Mutating a minibinder against a pyrophosphokinase

The target is 2-amino-4-hydroxy-6-hydroxymethyldihydropteridine pyrophosphokinase.

Target sequence: MQTAFVGLGANLGQAEASVRAAIAALGAVPQTTLIAASRLYRTPAWGREDQPDFINAVAQLRTGLAPLPLLEALLGIEQAFGRERRAGERWGPRTLDLDLLLYADQVIDLPQLQVPHPHLHARAFALLPLSELAPEAIIPGHGTVRRALRAIDTCGLEPIG

Starting binder sequence: RRLGGMTFRELNEEALERYGDDPEGFAEAFLEIVEEAMKSPEFKEEFWREFLRATREWLRRRR

This is the structural model for those sequences.
């Protein structure tokens, strides 16, 4: 069993409901237990004034799945919420996005999976909720989550509540 | 029977059929199915298998 952290984001439709449902779905993944989830955070949809704000959260899992089978489960959840990733499209409406942020202390660099997520150390919308669960977790190459969070601006992120 | 006399296959298929294009409705229906699946490891295994199957079939039919 390994500890893994999954980042969740949505900004289309009822994004809060989608994120909450996806967190619950992570607990139903085989060989996997949902240990904790962060608060949900609202963040602005930078660069796209015609889009709703993003809802972001992080889930902590204990899993017997290897990284690629776990990624397959995350993609299955994304697909059920109508998400389809397109090459070259970085902006626009998203129903649900699930990212594997950390998997134990491993560094994984495969075409379909990079762990730690390549920009985790610079993304307030992932670091802030992750810090609620694991502030002392190491981001290989970038120190602790706490240290990475102190180096960036979290202005505009609001917990929902 | 698991939820309202329906199997996980039926539940996953119905949720996608009725709510596949409705994120709020799907999230609501899906949460109920997941709560049932969490009652045992056997339910989780059956739920997950049927969830992936239903999702793949639903996506295939929309093309």
């Amino acid at each position: 069993m390994q500890t893994a952290f999954v980042g969740l984001g949505a900004n289309l439709g009822q994004a809060e409901a989608s994120v909450r449902a996806a967190i619950a779905a992570l607990g139903a993944v085989p060989q996997t237990t949902l240990i904790a989830a962060s608060r949900l955070y609202r963040t602005p949809a930078w660069g796209r004034e015609d889009q709703p704000d993003f809802i972001n959260a992080v889930a902590q899992l204990r899993t017997g799945l290897a990284p690629l089978p776990l990624l397959e489960a995350l993609l299955g959840i994304e697909q059920a919420f109508g998400r389809e990733r397109r090459a070259g499209e970085r902006w626009g409406p998203r129903t649900l996005d699930l990212d594997l942020l950390l998997y134990a202390d491993q560094v994984i660099d495969l075409p379909q999976l990079q762990v730690p997520h390549p920009h985790l150390h610079a993304r307030a919308f992932a670091l802030l909720p992750l810090s609620e669960l694991a502030p002392e977790a190491i981001i290989p190459g970038h120190g602790t989550v706490r240290r990475a969070l102190r180096a960036i601006d979290t202005c505009g992120l609001e917990p929902i509540g | 029977r698991r939820l309202g006399g329906m199997t996980f296959r039926e539940l996953n298929e119905e949720a996608l059929e009725r709510y596949g294009d409705d994120p709020e409705g799907f999230a609501e229906a899906f949460l109920e199915i997941v709560e049932e699946a969490m009652k045992s490891p056997e339910f989780k295994e059956e739920f997950w298998r049927e969830f992936l199957r239903a999702t793949r079939e639903w996506l295939r039919r929309r093309r």

All structures and effects on binding are computed, not measured, and reflect how a structure prediction model judges the interface.

With the starting binder as the reference, the first variant changes Phe30 to Met and Leu59 to Asn. Phe30, on the binder's second helix, rests against target Ala25 and Phe81, while Leu59, on the third, meets target Gln79. Computed binding goes down sharply, and the binder can no longer be placed reliably. Losing an aromatic ring and making a hydrophobic contact polar could both contribute.

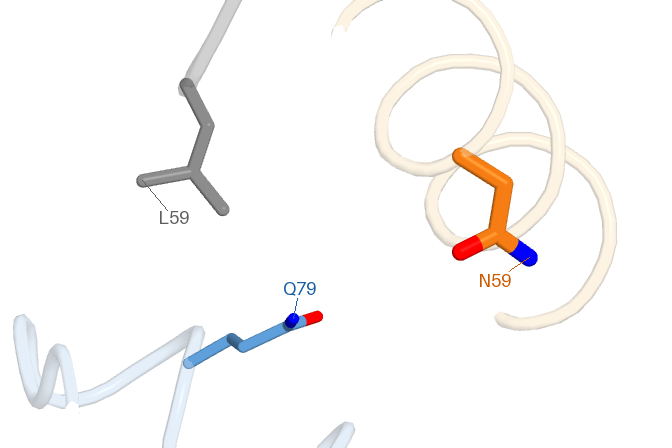
Leu59 to Asn is overlaid on the reference pose near target Gln79, with the old side chain gray, the new one orange and target residues blue. Throughout, dashed lines are the polar contacts of just the one model drawn; some don't hold up in repeat predictions, and the text doesn't count them.

Next, Leu31 to Ala is paired with Trp48 to Leu. Leu31, on the second helix, touches target Ala21, and Trp48, on the third, spans target Val29, Pro30, Ala73 and Ile77. The predicted effect is strongly negative. No dependable pose emerges, perhaps because both replacements are too small to cover these nonpolar surfaces.

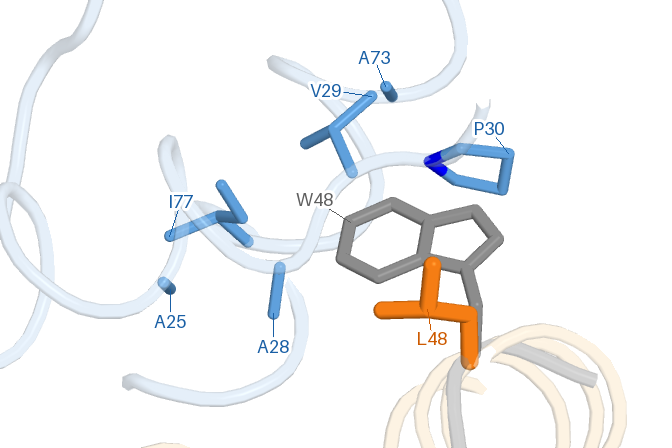
Trp48 to Leu is overlaid on the reference pose among target Val29, Pro30, Ala73 and Ile77.

Another variant changes Trp48 to Met at that patch and Asn12 to Phe on the first helix, where the asparagine has no lasting target contact. It is predicted to diminish binding greatly, and its placement is uncertain. Flexible methionine may be a poor substitute for a broad ring, although Phe12 could also be responsible.

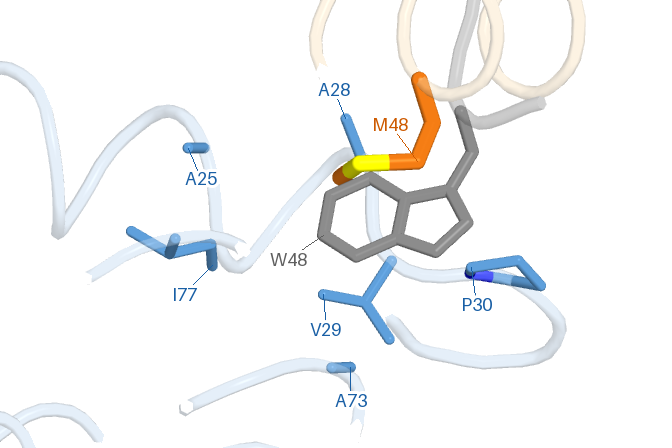
Trp48 to Met is shown with target Val29, Pro30, Ala73 and Ile77.

Leu59 to Ala, alone, shortens the side chain that meets target Gln79. Computed binding goes far down. The model finds no convincing pose, suggesting that leucine's bulk helps seat this end of the third helix.

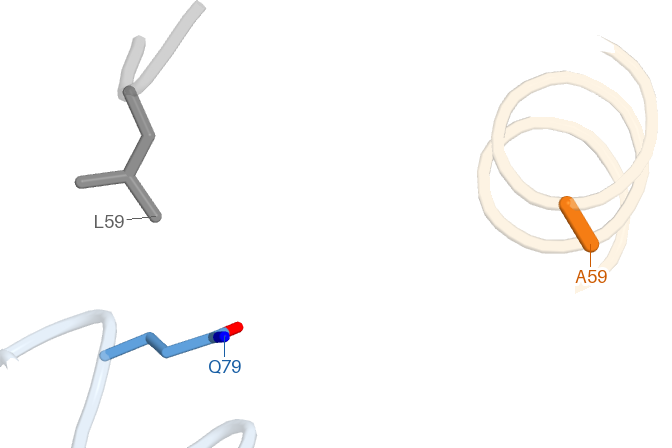
Leu59 to Ala is overlaid on the reference pose beside target Gln79.

Phe26 to Leu, on the second helix, comes with Lys44 to Arg, on the third. Phe26 lies against target Ala80 and Phe81, while Lys44 touches target Ala28 and hydrogen bonds to the backbone of target Gly27 and Thr32. The predicted effect is heavily negative, with no reliable pose. Arginine keeps the charge but may not match lysine's bonding geometry, and leucine offers less surface than phenylalanine.

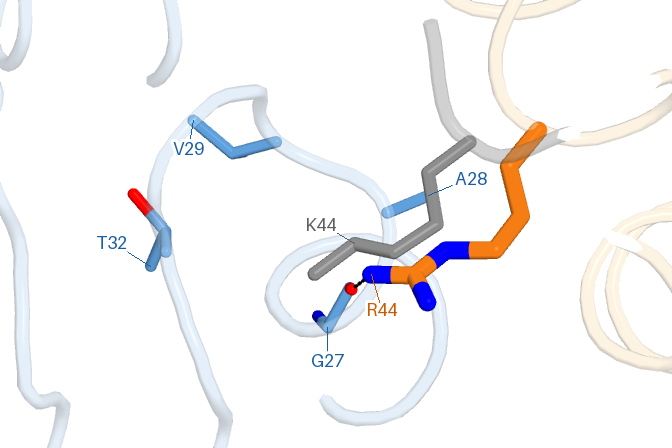
Lys44 to Arg is shown with target Gly27, Ala28, Val29 and Thr32.

Leu16 to Phe alters a first-helix residue that only grazes target Ala80. Computed binding goes up. The ring now rests on that alanine, probably closing a gap that leucine leaves open. This variant becomes the reference.

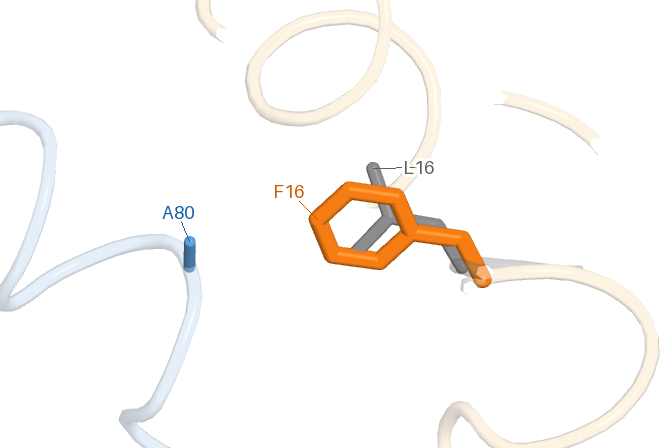
Leu16 to Phe appears beside target Ala80.

Phe16 to Trp enlarges that ring at target Ala80, while Met38 to Val shortens a second-helix residue lying on target Gly27 and Ala28. The pair is predicted to boost binding greatly. Trp16 keeps target Ala80 and adds Arg83, Val38 retains target Ala28, and binder Phe51 trades target Ile77 for Phe81. Tryptophan plausibly suits arginine's long side chain, and compact valine a close approach to alanine, but this variant cannot divide the credit. Both mutations enter the reference.

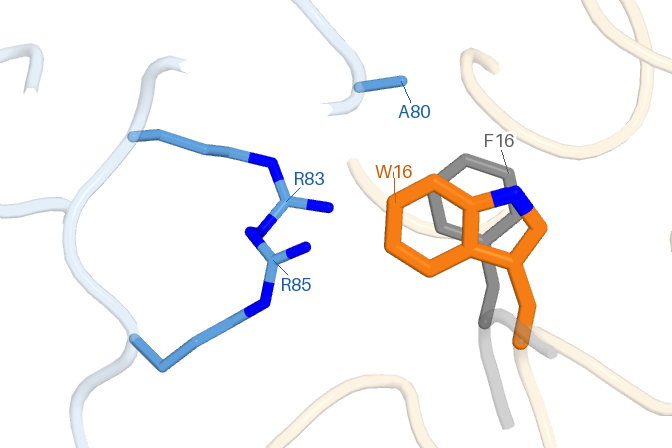
Phe16 to Trp is shown with target Ala80, Arg83 and Arg85.

Asn12 to Leu changes a first-helix position with no persistent target contact. The predicted effect is negative. Leucine makes no such contact either, and although binder Phe51 regains target Ile77, the contacts do not explain the decline.

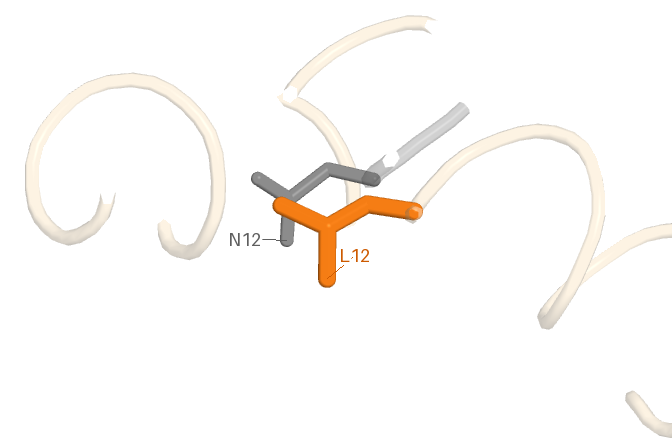
Asn12 to Leu is shown with no target residue close enough to draw.

Gly20 to Pro is combined with Val34 to Ala. Gly20, in a binder loop, hydrogen bonds through its backbone to target Arg85, and Val34, on the second helix, touches target Ala24. Computed binding goes down steeply, leaving the pose unresolved. Rigid proline may distort the loop, while alanine may fall short of the target helix.

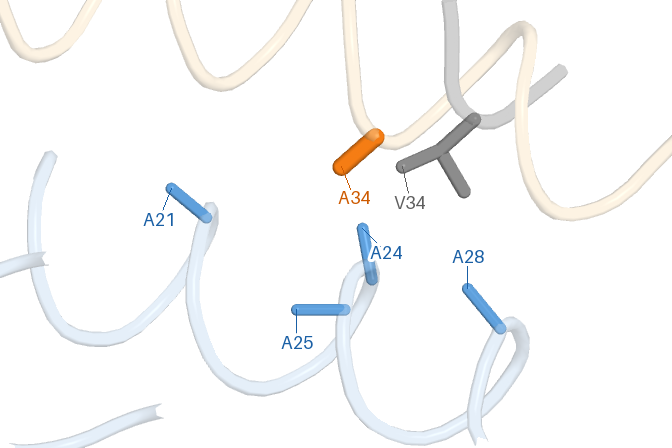
Val34 to Ala appears with target Ala21, Ala24, Ala25 and Ala28.

Trp58 to Arg replaces a third-helix ring that leans on target Trp91. This is predicted to diminish binding severely. Arginine finds no stable partner on the target, and binder Trp16 loses target Arg83. The aromatic pairing probably matters, and a positive charge may be unwelcome near that target arginine.

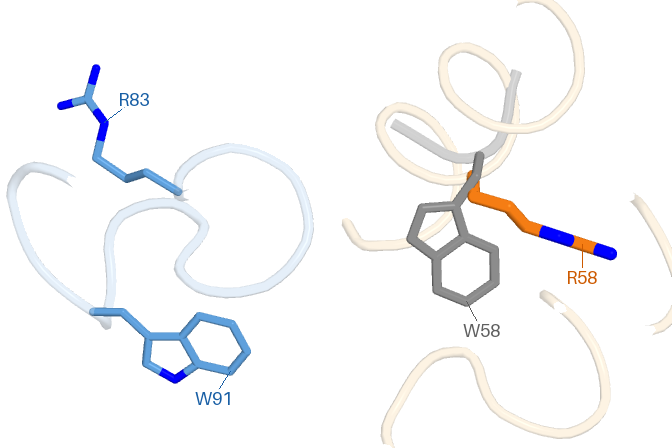
Trp58 to Arg is shown with target Arg83 and Trp91.

Trp16 to Phe is tried with Leu59 to Ala. In the current reference, Trp16 covers target Ala80 and Arg83, and Leu59 meets target Arg83 and Trp91. Computed binding goes down. Phe16 keeps only target Ala80, Ala59 merely brushes target Gln79, and binder Phe51 loses target Phe81. Thinner packing around the target loop is a likely cause.

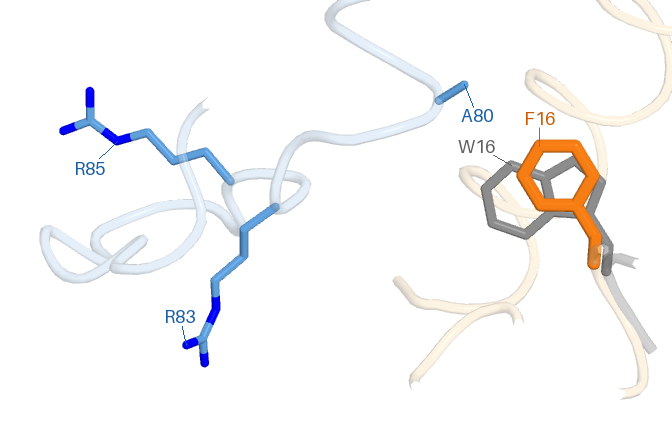
Trp16 to Phe appears with target Ala80, Arg83 and Arg85.

The next variant joins Val38 to Met with Glu50 to Asp. Val38 sits against target Ala28, whereas Glu50, on the third helix, has no regular partner on the target. Together they are predicted to diminish binding greatly, and the binder's position becomes uncertain. The longer methionine may fit poorly, and aspartate tends to weaken helices, so either mutation could be at fault.

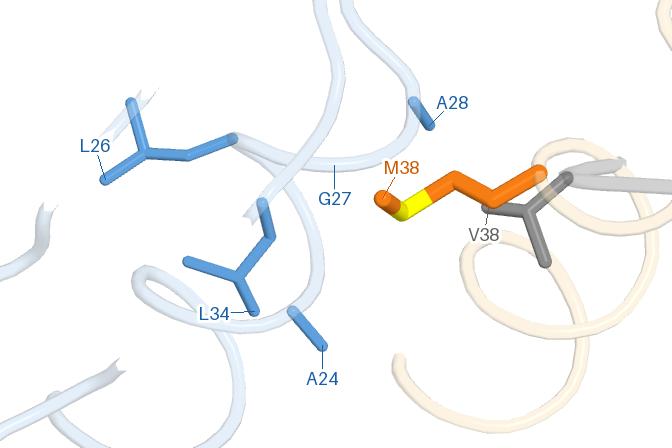
Val38 to Met is overlaid on the reference pose near target Ala24, Gly27 and Ala28.

Val34 to Tyr, opposite target Ala24, accompanies Leu59 to Ala, opposite target Arg83 and Trp91. The predicted effect is strongly negative. Tyr34 spreads over target Ala24, Gly27 and Ala28, and binder Lys44 gains a hydrogen bond to the backbone of target Val29. However, binder Val38 loses target Ala28, and Ala59 only skims target Gln79. The added contacts apparently cannot offset those lost.

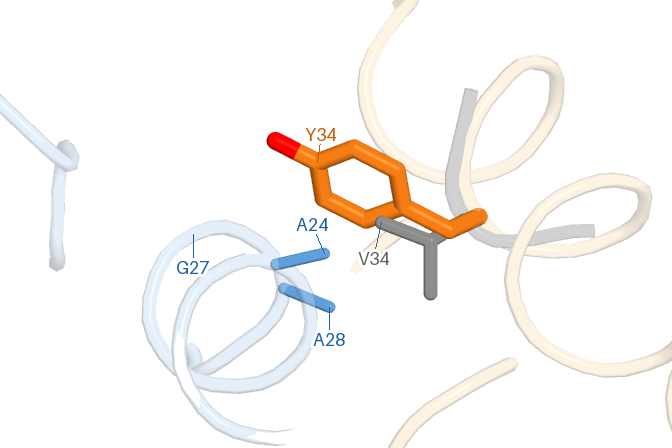
Val34 to Tyr is shown with target Ala24, Gly27 and Ala28.

Val38 to Met, by itself, restores the starting residue at the position facing target Ala28. Computed binding goes down sharply. Methionine loses that alanine and makes only glancing contact with target Gly27. Because Trp16 is still present, this comparison isolates a predicted benefit of valine, whose short, branched side chain probably fits this flat stretch of target helix more snugly.

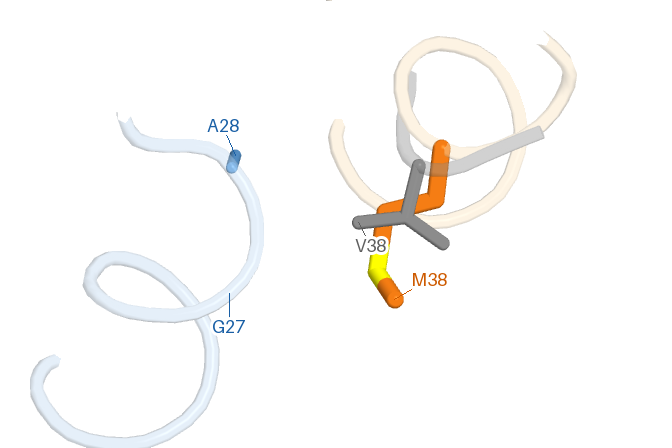
Val38 to Met appears beside target Gly27 and Ala28.

Glu50 to Asp, also alone, removes one carbon from a side chain that makes no sustained contact with the target. The predicted effect is severely negative, and no trustworthy pose is found. Direct contacts offer no explanation. Since the charge is unchanged, aspartate's lower preference for helices is a possible cause, as it could unsettle the segment carrying binder Trp48 and Phe51.

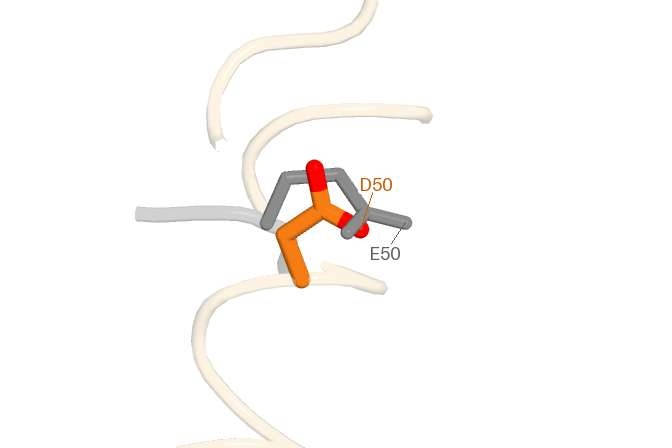
Glu50 to Asp is overlaid on the reference pose, with no target residue near enough to draw.

Val38 to Met is then paired with Leu59 to Ala, altering the contact with target Ala28 along with those to target Arg83 and Trp91. Computed binding goes far down. Met38 rests on target Gly27, Ala59 scarcely reaches target Gln79, and binder Phe51 loses target Phe81. Each mutation has already lowered predicted binding alone, so both probably contribute.

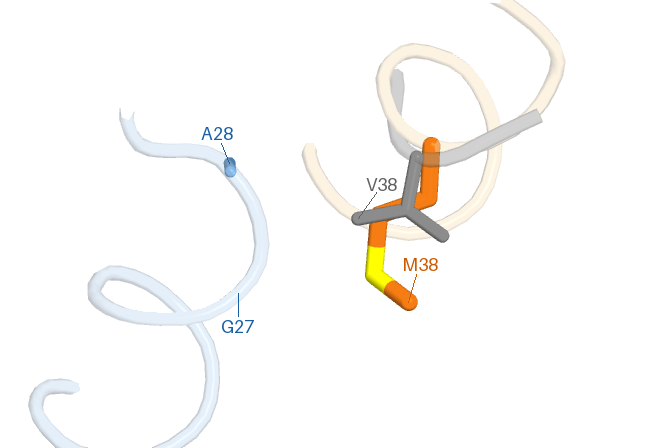
Val38 to Met is shown with target Gly27 and Ala28.

Lys44 to Leu and Trp48 to Tyr change neighboring turns of the third helix. Lys44 hydrogen bonds to the backbone of target Gly27 and Thr32, and Trp48 covers target Ala28, Val29, Pro30, Ala73 and Ile77. This variant is predicted to diminish binding greatly, and the model cannot settle on a placement. Leucine's side chain cannot form those hydrogen bonds, and the smaller, more polar tyrosine may suit the nonpolar patch less well.

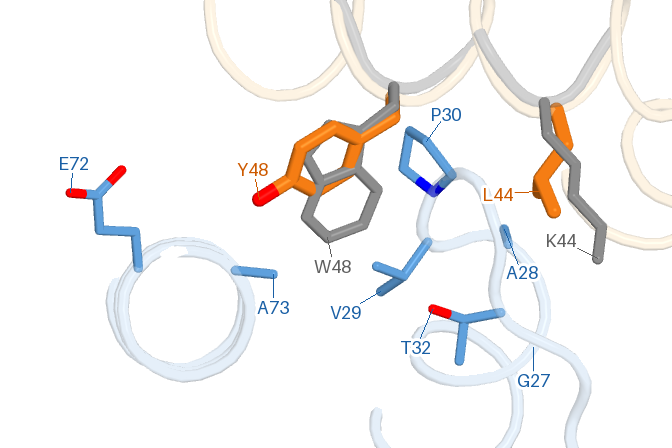
Trp48 to Tyr and Lys44 to Leu are overlaid on the reference pose near target Gly27, Ala28, Val29, Pro30, Thr32 and Ala73.

Trp16 to Tyr is combined with Phe51 to Leu. Trp16 lies on target Ala80 and Arg83, and Phe51, on the third helix, on target Ala80 and Phe81. The predicted effect is strongly negative. Tyr16 keeps target Arg83 and hydrogen bonds to the backbone of target Ala80, while Leu51 meets target Gly76 instead of the former partners. The binder shifts, and its Lys44 loses both hydrogen bonds. The smaller side chains may let it slide into a less favorable position, though their separate roles are unknown.

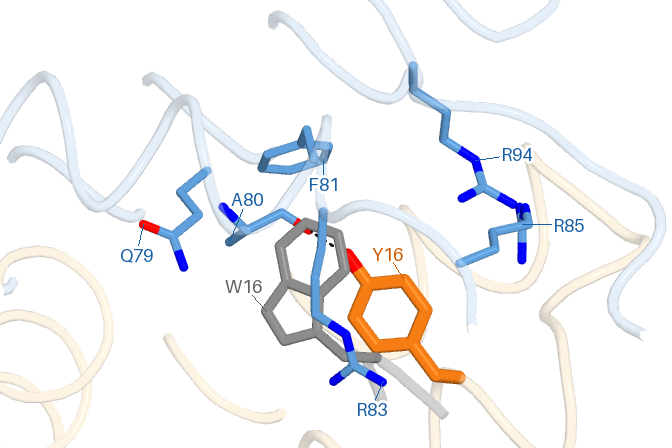
Trp16 to Tyr appears near target Ala80, Phe81 and Arg83, with the reference binder overlaid on the variant's pose.

The best design overall carries Leu16 to Trp and Met38 to Val. Its computed binding is far above that of the starting binder, and its interface is predicted with confidence.

Final binder sequence: RRLGGMTFRELNEEAWERYGDDPEGFAEAFLEIVEEAVKSPEFKEEFWREFLRATREWLRRRR

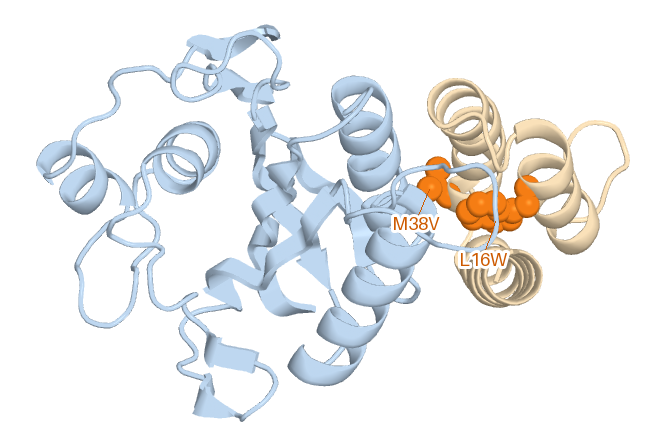
The final complex shows the target in pale blue and the binder in pale orange, with the mutated Trp16 and Val38 side chains as orange spheres.

Against this target, the predictions favor large aromatic side chains over an alanine-rich helical surface and its adjoining loops. Binder Trp48 covers the patch around target Val29, Pro30 and Ile77, while binder Phe26, Phe30 and Phe51 gather around target Phe81. At binder position 16, tryptophan appears to serve best, bridging target Ala80 and Arg83. Binder Trp58 and Leu59 supply the hydrophobic bulk that meets target Trp91. Opposite target Ala24 and Ala28, the preference is instead for compact valines at binder positions 34 and 38. Hydrogen bonds from binder Lys44 and the Gly20 backbone complete the interface.

Single mutations support the choices at binder positions 16, 38, 58 and 59, while the others rest on paired mutations and are less certain. The predictions argue against shrinking the hydrophobic anchors, enlarging the two valines or putting arginine against target Trp91. They also favor keeping binder Asn12 and Glu50, since even a residue with no lasting target contact can matter to computed binding.